# Designing a minibinder against an archaeal histidine phosphatase family protein

The starting design is a 65-residue minibinder that lays two helices against its target, an archaeal protein of the histidine phosphatase family.

Target sequence: MWHLRTMVTRLVVMRHAESSLDYPGLSDHDRPLSAKGQHDAPRMAQALSDRGWIPELILVSSSRRTIETLEGISPVIDEARIEIRSEIYHAGLSSLSKQLGDLLEDGTTMIIGHNPGSEVLINHLTGLWEVMPAAAVALIEKNGEEWCLIEVLRPEELS

Starting design: QEIEDFLNNWILAIKNAPKEGQEEYRKERLKEFLEAAESIAEDPEEFEELKKRMEEAIKAIEAAQ

Predicted starting complex, target first:
Amino acid sequence: MWHLRTMVTRLVVMRHAESSLDYPGLSDHDRPLSAKGQHDAPRMAQALSDRGWIPELILVSSSRRTIETLEGISPVIDEARIEIRSEIYHAGLSSLSKQLGDLLEDGTTMIIGHNPGSEVLINHLTGLWEVMPAAAVALIEKNGEEWCLIEVLRPEELS
Amino acid sequence: QEIEDFLNNWILAIKNAPKEGQEEYRKERLKEFLEAAESIAEDPEEFEELKKRMEEAIKAIEAAQ
Repeated sequence: MWHLRTMVTRLVVMRHAESSLDYPGLSDHDRPLSAKGQHDAPRMAQALSDRGWIPELILVSSSRRTIETLEGISPVIDEARIEIRSEIYHAGLSSLSKQLGDLLEDGTTMIIGHNPGSEVLINHLTGLWEVMPAAAVALIEKNGEEWCLIEVLRPEELS
Repeated sequence: QEIEDFLNNWILAIKNAPKEGQEEYRKERLKEFLEAAESIAEDPEEFEELKKRMEEAIKAIEAAQ
């Protein structure tokens, strides 16, 4: 009886960690994380790991701040397959919804993107509007044909 | 088409501003919008058009509430 288990589709929506405003000559695409963002990213990854929501696939925007967020979580989440997708950079709902076609059917997929796309996607799936500060993660599980919001983790709310 | 999708996302965020701290939330979203619009606009004329459309949308949302 040891192999019978329910297949579960889990989605983690993450907004990139805080970016730096210290470099006014850089394009938006190339803005790096701030020191706070570098501090927050690994803390958010640890919170995910503590809850057993460890991604196996990560779809990440091409921008520097989303890639640096990924780098910050990688010491904790070190076995995920990574796919860099320029289509997620400042993506609207249509482009983000297309990414849902690539989620693991039985497993945890993370999308690392931007606001307001993160908040809009959560609302589209769950009917709930949740404020997503930098580095926030939303844990969403597919229950039948419904997407259920399980939890939103925010860096200011962690100890 | 991608521009309309982009703009509609920001408009939706403004509409869903929390009741408490709504003015501050909308100011922050507008600031973030302008930074993002600068990155996706092909030229200064397109940027100014995006800015104008967002400002008009905010006014319409505020007038309806």

Helix 1 runs from the target's Gly92–Ser94 backbone past Pro116 and Val120 to Trp129. Helix 2 meets the target's Tyr89 and His90 and its charged Arg15, Asp28 and Arg31. All structures and effects described here come from computation, not experiment.

Each round makes substitutions in the template, the best binder so far, and is compared with it.

## Contacts along both helices

Problem 1. What does S39G do in helix 2?

Solution. Predicted binding is essentially unchanged, so the template stays. Ser39 rests against target Asp28 and hydrogen-bonds to target Tyr89, whereas glycine hardly reaches either. The hydroxyl appears dispensable.

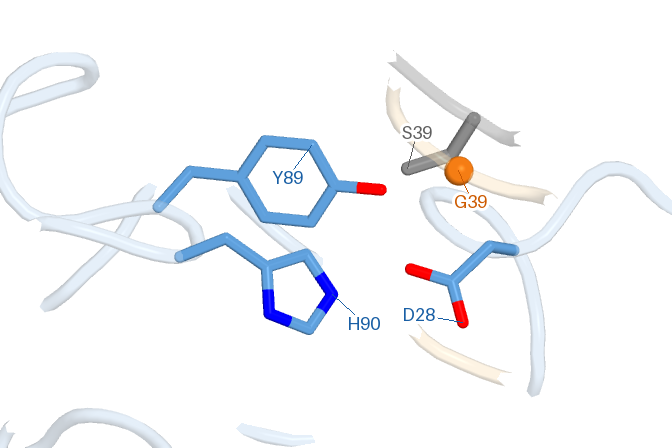
S39G near target Asp28, Tyr89 and His90, with the old side chain gray, the new one orange and target residues blue. The close-ups each come from a single predicted structure, whose polar contacts are dashed; the text counts only contacts that most of the models share.

Problem 2. How does D5E fare in helix 1?

Solution. The modelled interaction is about as strong, and Asp5 stays. Aspartate hydrogen-bonds to the backbone of target Leu93 and Ser94, at the start of a helix, where free amide groups typically welcome a negative charge. The longer glutamate keeps the charge and the Ser94 bond, which may suffice.

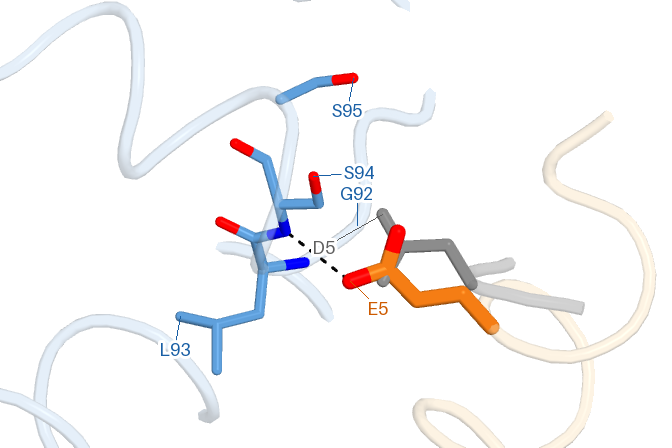
D5E beside target Gly92, Leu93, Ser94 and Ser95.

Problem 3. What follows from combining N9E and E32M?

Solution. Predicted binding is reduced, and neither is kept. Glu9 retains Asn9's hydrogen bond to the backbone of target Leu93 but loses the one to Ala91. Met32 cannot replace Glu32's salt bridge with target Arg15, and binder Asp5 loses its backbone bonds. Either substitution could be responsible.

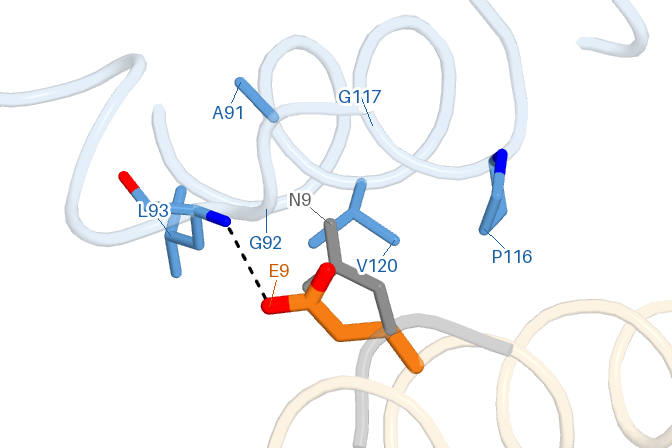
N9E among target Ala91, Gly92, Leu93, Pro116 and Val120.

Problem 4. What happens with L12I and S39V together?

Solution. The pair is predicted to impair binding and is dropped. Ile12 lies against target Val120 and Trp129, as leucine does. Val39 touches target Asp28 and Tyr89 without serine's hydrogen bond, and binder Glu35 loses its salt bridge to target Arg31. This round alone cannot separate the two.

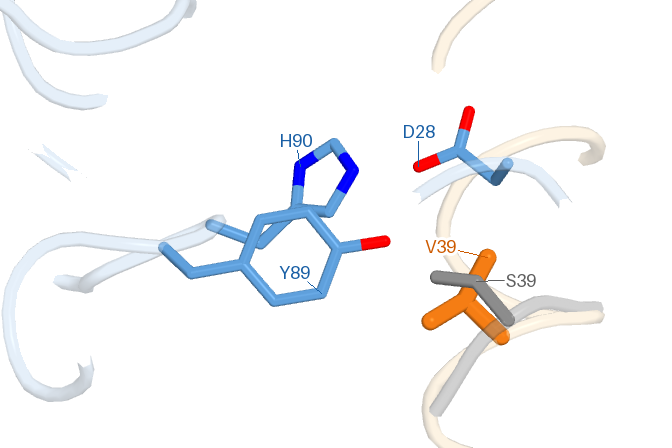
S39V next to target Asp28, Tyr89 and His90.

Problem 5. How does the template respond to N16V with E32Y?

Solution. The modelled interaction gets much weaker, and both are discarded. In the template, Asn16 contacts target Trp129 and Glu32 pairs with target Arg15. The variant cannot be placed reliably on the target, so its contacts offer no explanation.

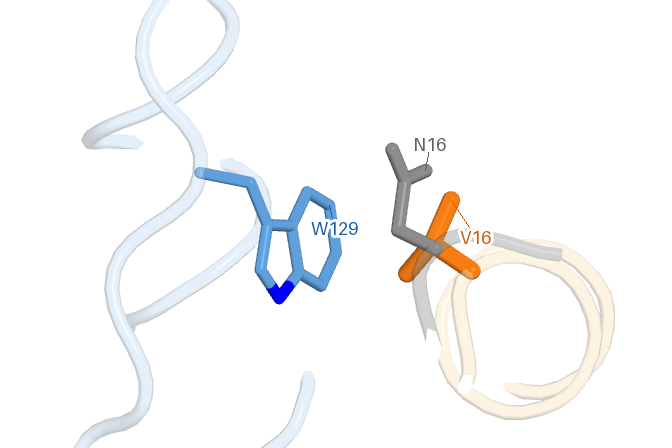
N16V beside target Trp129.

Problem 6. What does L12I do alone?

Solution. Predicted binding holds roughly steady, and Leu12 remains. Both hydrophobic isomers fit against target Val120 and Trp129. This points to S39V as the likelier liability in round 4.

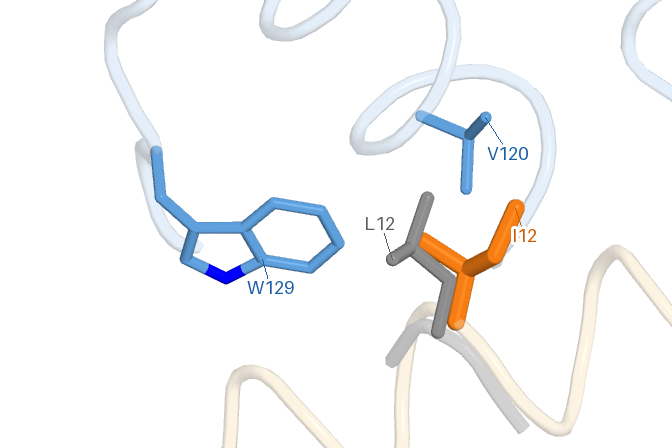
L12I with target Val120 and Trp129.

## Helix 2 and the surface around target Asp28

Problem 7. What is the effect of L34R?

Solution. It is predicted to boost binding and enters the template. Neither leucine nor arginine makes lasting contact with the target. Elsewhere, binder Pro18 gains contact with target Val131 while binder Trp10 leaves target Asn115, but these shifts do not clearly explain the gain.

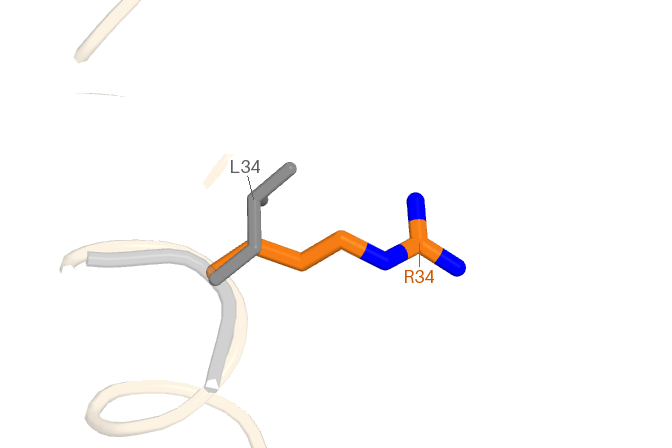
L34R, with no target residue close enough to draw.

Problem 8. What comes of pairing E35D with S39G?

Solution. Predicted binding is improved, and both are carried forward. Glu35 forms a salt bridge with target Arg31 but also sits near the like-charged target Asp28. Asp35 and Gly39 largely withdraw from this surface, while binder Phe6 and Ile40 gain contact with target His90. Less repulsion and a closer fit may contribute. S39G was neutral on the earlier template, but E35D is untested alone, so the credit goes to the pair.

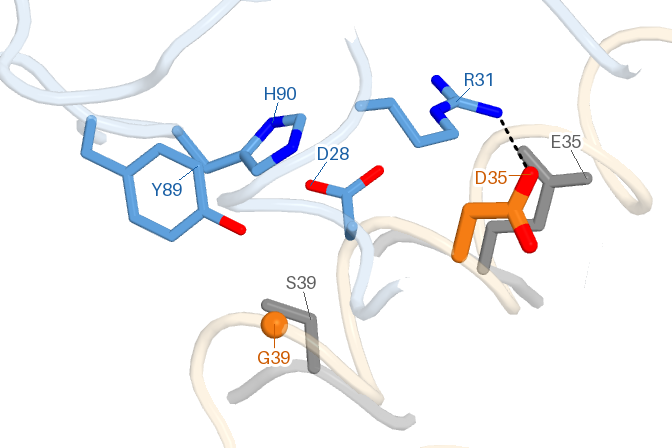
E35D and S39G facing target Asp28, Arg31, Tyr89 and His90.

Problem 9. How does G39V affect this template?

Solution. Predicted binding is sharply reduced, so Gly39 stays. Valine adds contacts with target Asp28, Tyr89 and His90, yet binder Asp5 loses its backbone hydrogen bonds. A branched side chain probably crowds a spot that accommodates glycine or serine, consistent with round 4.

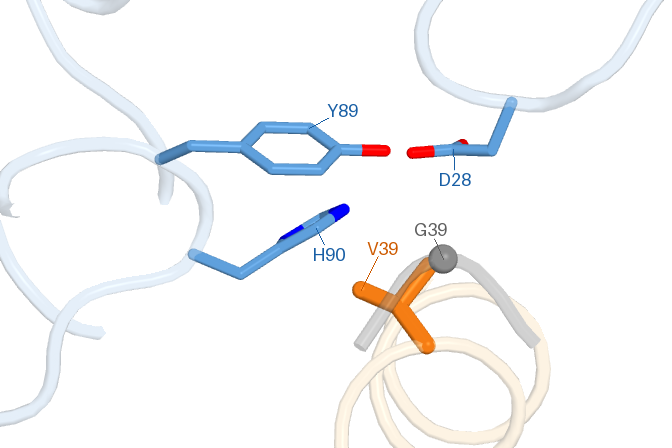
G39V against target Asp28, Tyr89 and His90.

## The ends of helix 1 and the edge of helix 2

Problem 10. What does L12K do?

Solution. The modelled interaction gets weaker, and leucine is retained. Lysine still touches target Val120 and Trp129 and adds a hydrogen bond to target Asn123. That bond probably fails to repay the cost of placing a charge on a hydrophobic patch that accepts leucine or isoleucine.

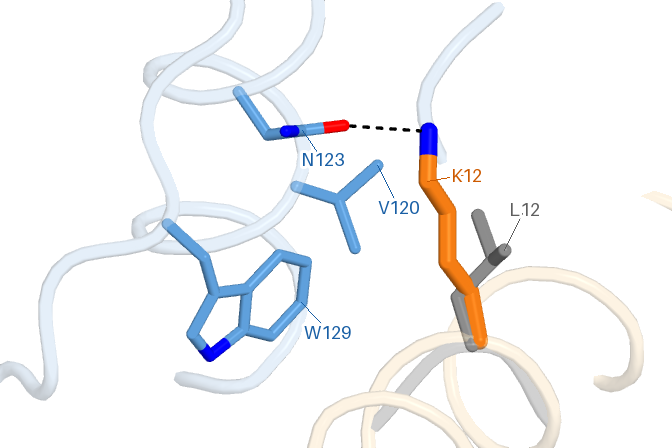
L12K near target Val120, Asn123 and Trp129.

Problem 11. What results from D5H together with D35E?

Solution. The pair is predicted to diminish binding greatly and is not adopted. Glu35 restores the salt bridge to target Arg31, but His5 has no stable target contact, and binder Asn9 loses its bonds to the target's Ala91 and Leu93 backbone. Losing Asp5 is a plausible cause, though it is not isolated here.

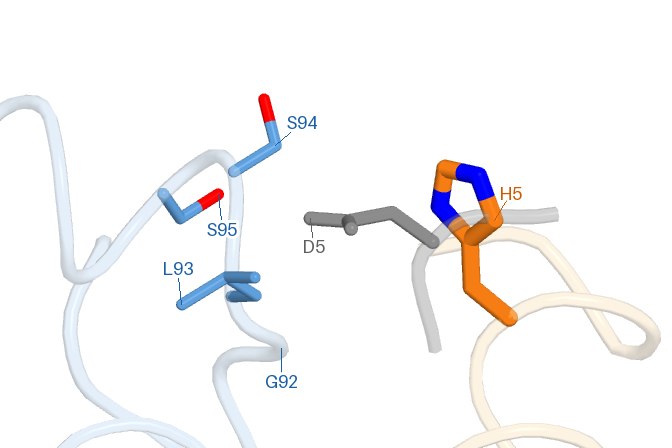
D5H by target Gly92, Leu93, Ser94 and Ser95.

Problem 12. How does D5M fare?

Solution. Predicted binding is strongly reduced, and Asp5 stays. Methionine has no carboxylate to offer the backbone of target Leu93 and Ser94, and it does not settle on the target. Binder Phe6 also loses contact with target His90, suggesting that position 5 helps seat its neighbours.

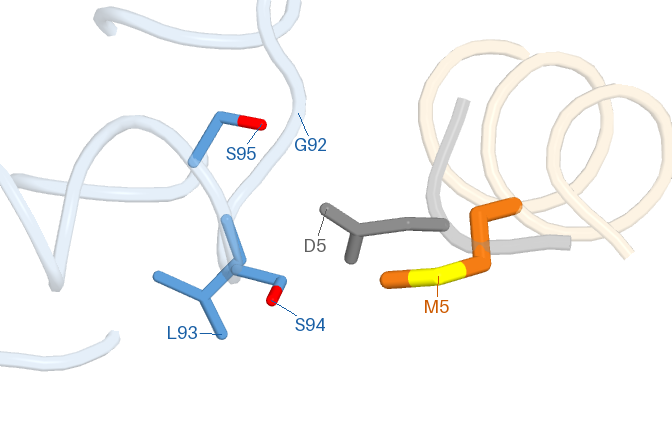
D5M alongside target Gly92, Leu93, Ser94 and Ser95.

Problem 13. What is the effect of N16M?

Solution. It is predicted to impair binding and is set aside. Methionine contacts target Trp129 just as asparagine does, while binder Asn9 loses its bond to the backbone of target Ala91. The longer side chain may shift the helix.

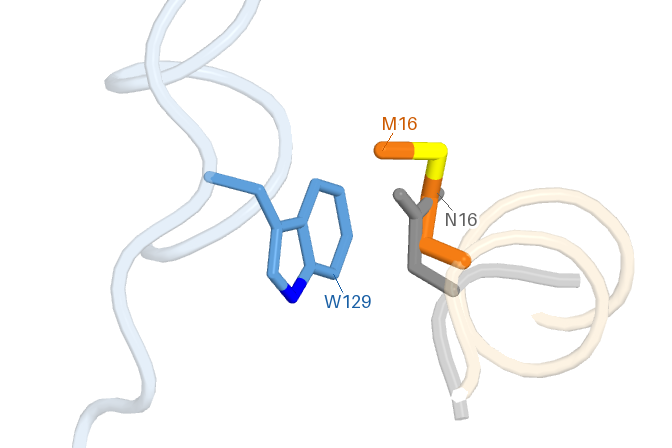
N16M next to target Trp129.

Problem 14. What happens with E38G in helix 2?

Solution. Predicted binding is about the same, so the template keeps Glu38. Glycine gives up glutamate's hydrogen bond to the backbone of target Asp28, which apparently contributes little.

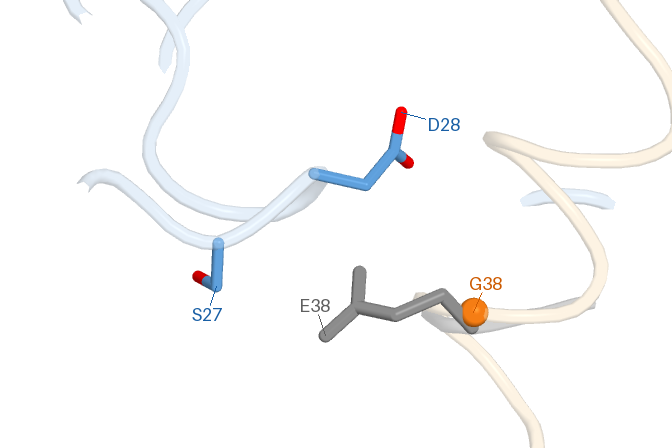
E38G near target Ser27 and Asp28.

Problem 15. How does the template take D5F?

Solution. The modelled interaction gets far weaker, and Asp5 is retained. Phenylalanine forms no lasting contact where aspartate binds the target's Leu93–Ser94 backbone, and binder Ile40 leaves target His90. With glutamate tolerated and methionine not, the site seems to need an acidic group.

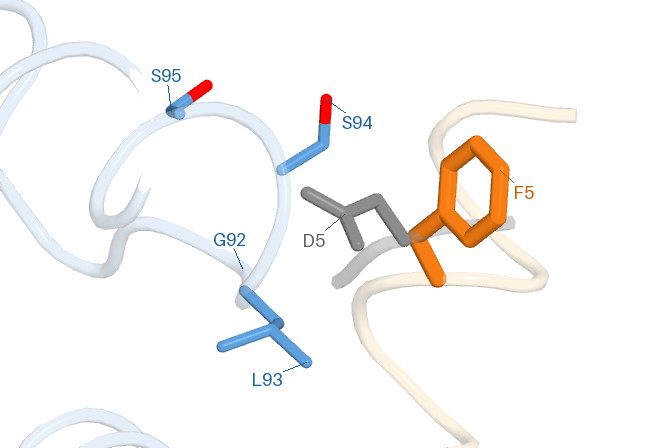
D5F beside target Gly92, Leu93, Ser94 and Ser95.

Problem 16. What does N16F do?

Solution. It is predicted to diminish binding markedly, so Asn16 stays. Both residues touch target Trp129, and the contacts do not explain the loss. Together with N16M, the result suggests that a larger, nonpolar side chain suits this spot poorly.

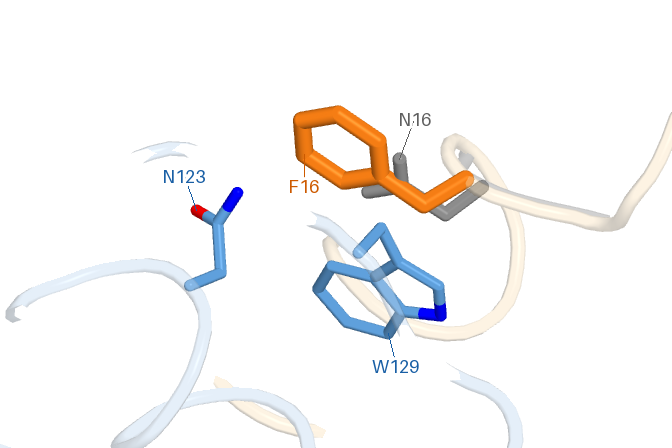
N16F with target Asn123 and Trp129.

## The middle of the interface, near target His90 and Pro116

Problem 17. What follows from W10F?

Solution. Predicted binding is effectively unchanged, and Trp10 remains. Either ring lies against target Pro116. Binder Asp5 and Asn9 lose hydrogen bonds to the target backbone while binder Tyr25 gains contacts with target Trp129 and Val131, so the changes may offset each other.

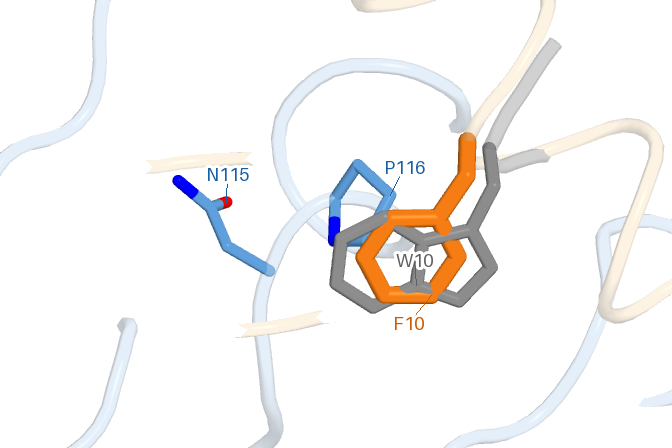
W10F near target Asn115 and Pro116.

Problem 18. How does N9A fare?

Solution. It is predicted to improve binding and joins the template. Alanine gives up Asn9's hydrogen bonds to the backbone of target Ala91 and Leu93 and only grazes target Gly92, Pro116 and Val120. Binder Asp5 gains a bond to the backbone of target Gly92. A small, helix-favoring residue may let helix 1 sit better, which the larger glutamate of round 3 would not allow.

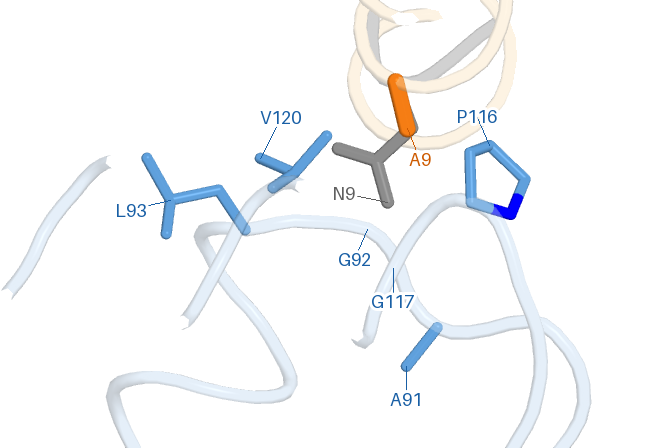
N9A among target Ala91, Gly92, Leu93, Pro116 and Val120.

Problem 19. What comes of F6W with F33Y?

Solution. Predicted binding is greatly reduced, and neither is kept. Trp6 contacts target His90, as Phe6 does, and position 33 makes no stable target contact either way. Binder Ala36, Glu38 and Ile40 lose contacts with target His90, Asp28 and Tyr89, respectively. The larger ring may displace helix 2, but Tyr33 could also disturb the binder's own packing.

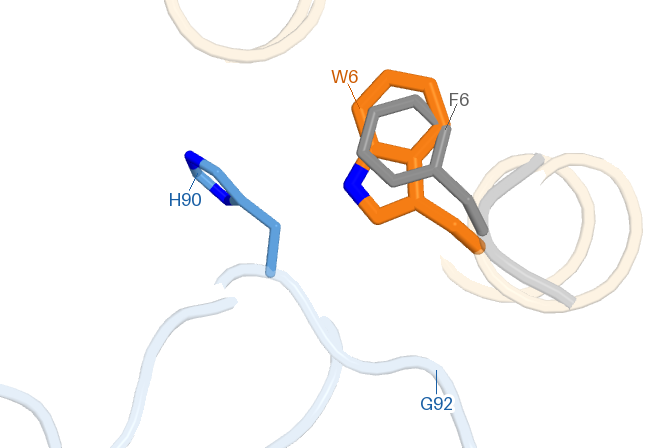
F6W beside target His90 and Gly92.

## What this target wants from a binder

The best design comes from round 18 and carries N9A, L34R, E35D and S39G. Its predicted binding is much stronger than the starting design's, and its interface is modelled with confidence.

Final design: QEIEDFLNAWILAIKNAPKEGQEEYRKERLKEFRDAAEGIAEDPEEFEELKKRMEEAIKAIEAAQ

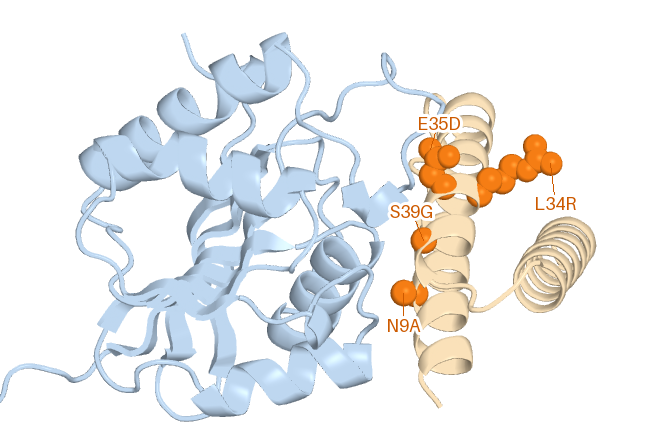
The final complex, with the target pale blue, the binder pale orange and side chains that differ from the start as orange spheres.

On helix 1, the predictions favor an acidic residue at position 5, where aspartate hydrogen-bonds to the target backbone from Gly92 to Ser95. They favor alanine at 9, an aromatic ring at 10 against target Pro116, and leucine or isoleucine at 12 against target Val120 and Trp129. Binder Ala13 and Asn16 complete the contact with that tryptophan.

Binder Phe6, Ala36 and Ile40 gather around target His90. On helix 2, the predictions favor the compact Asp35 and Gly39 together, and Arg34 for reasons the contacts leave unclear. Binder Glu32 pairs with target Arg15, though its value is never tested alone.

The predictions disfavor nonpolar residues at 5, lysine at 12, large nonpolar residues at 16 and valine at 39. An extra contact is no guarantee of stronger predicted binding, and in places this surface seems to prefer a side chain that leaves room.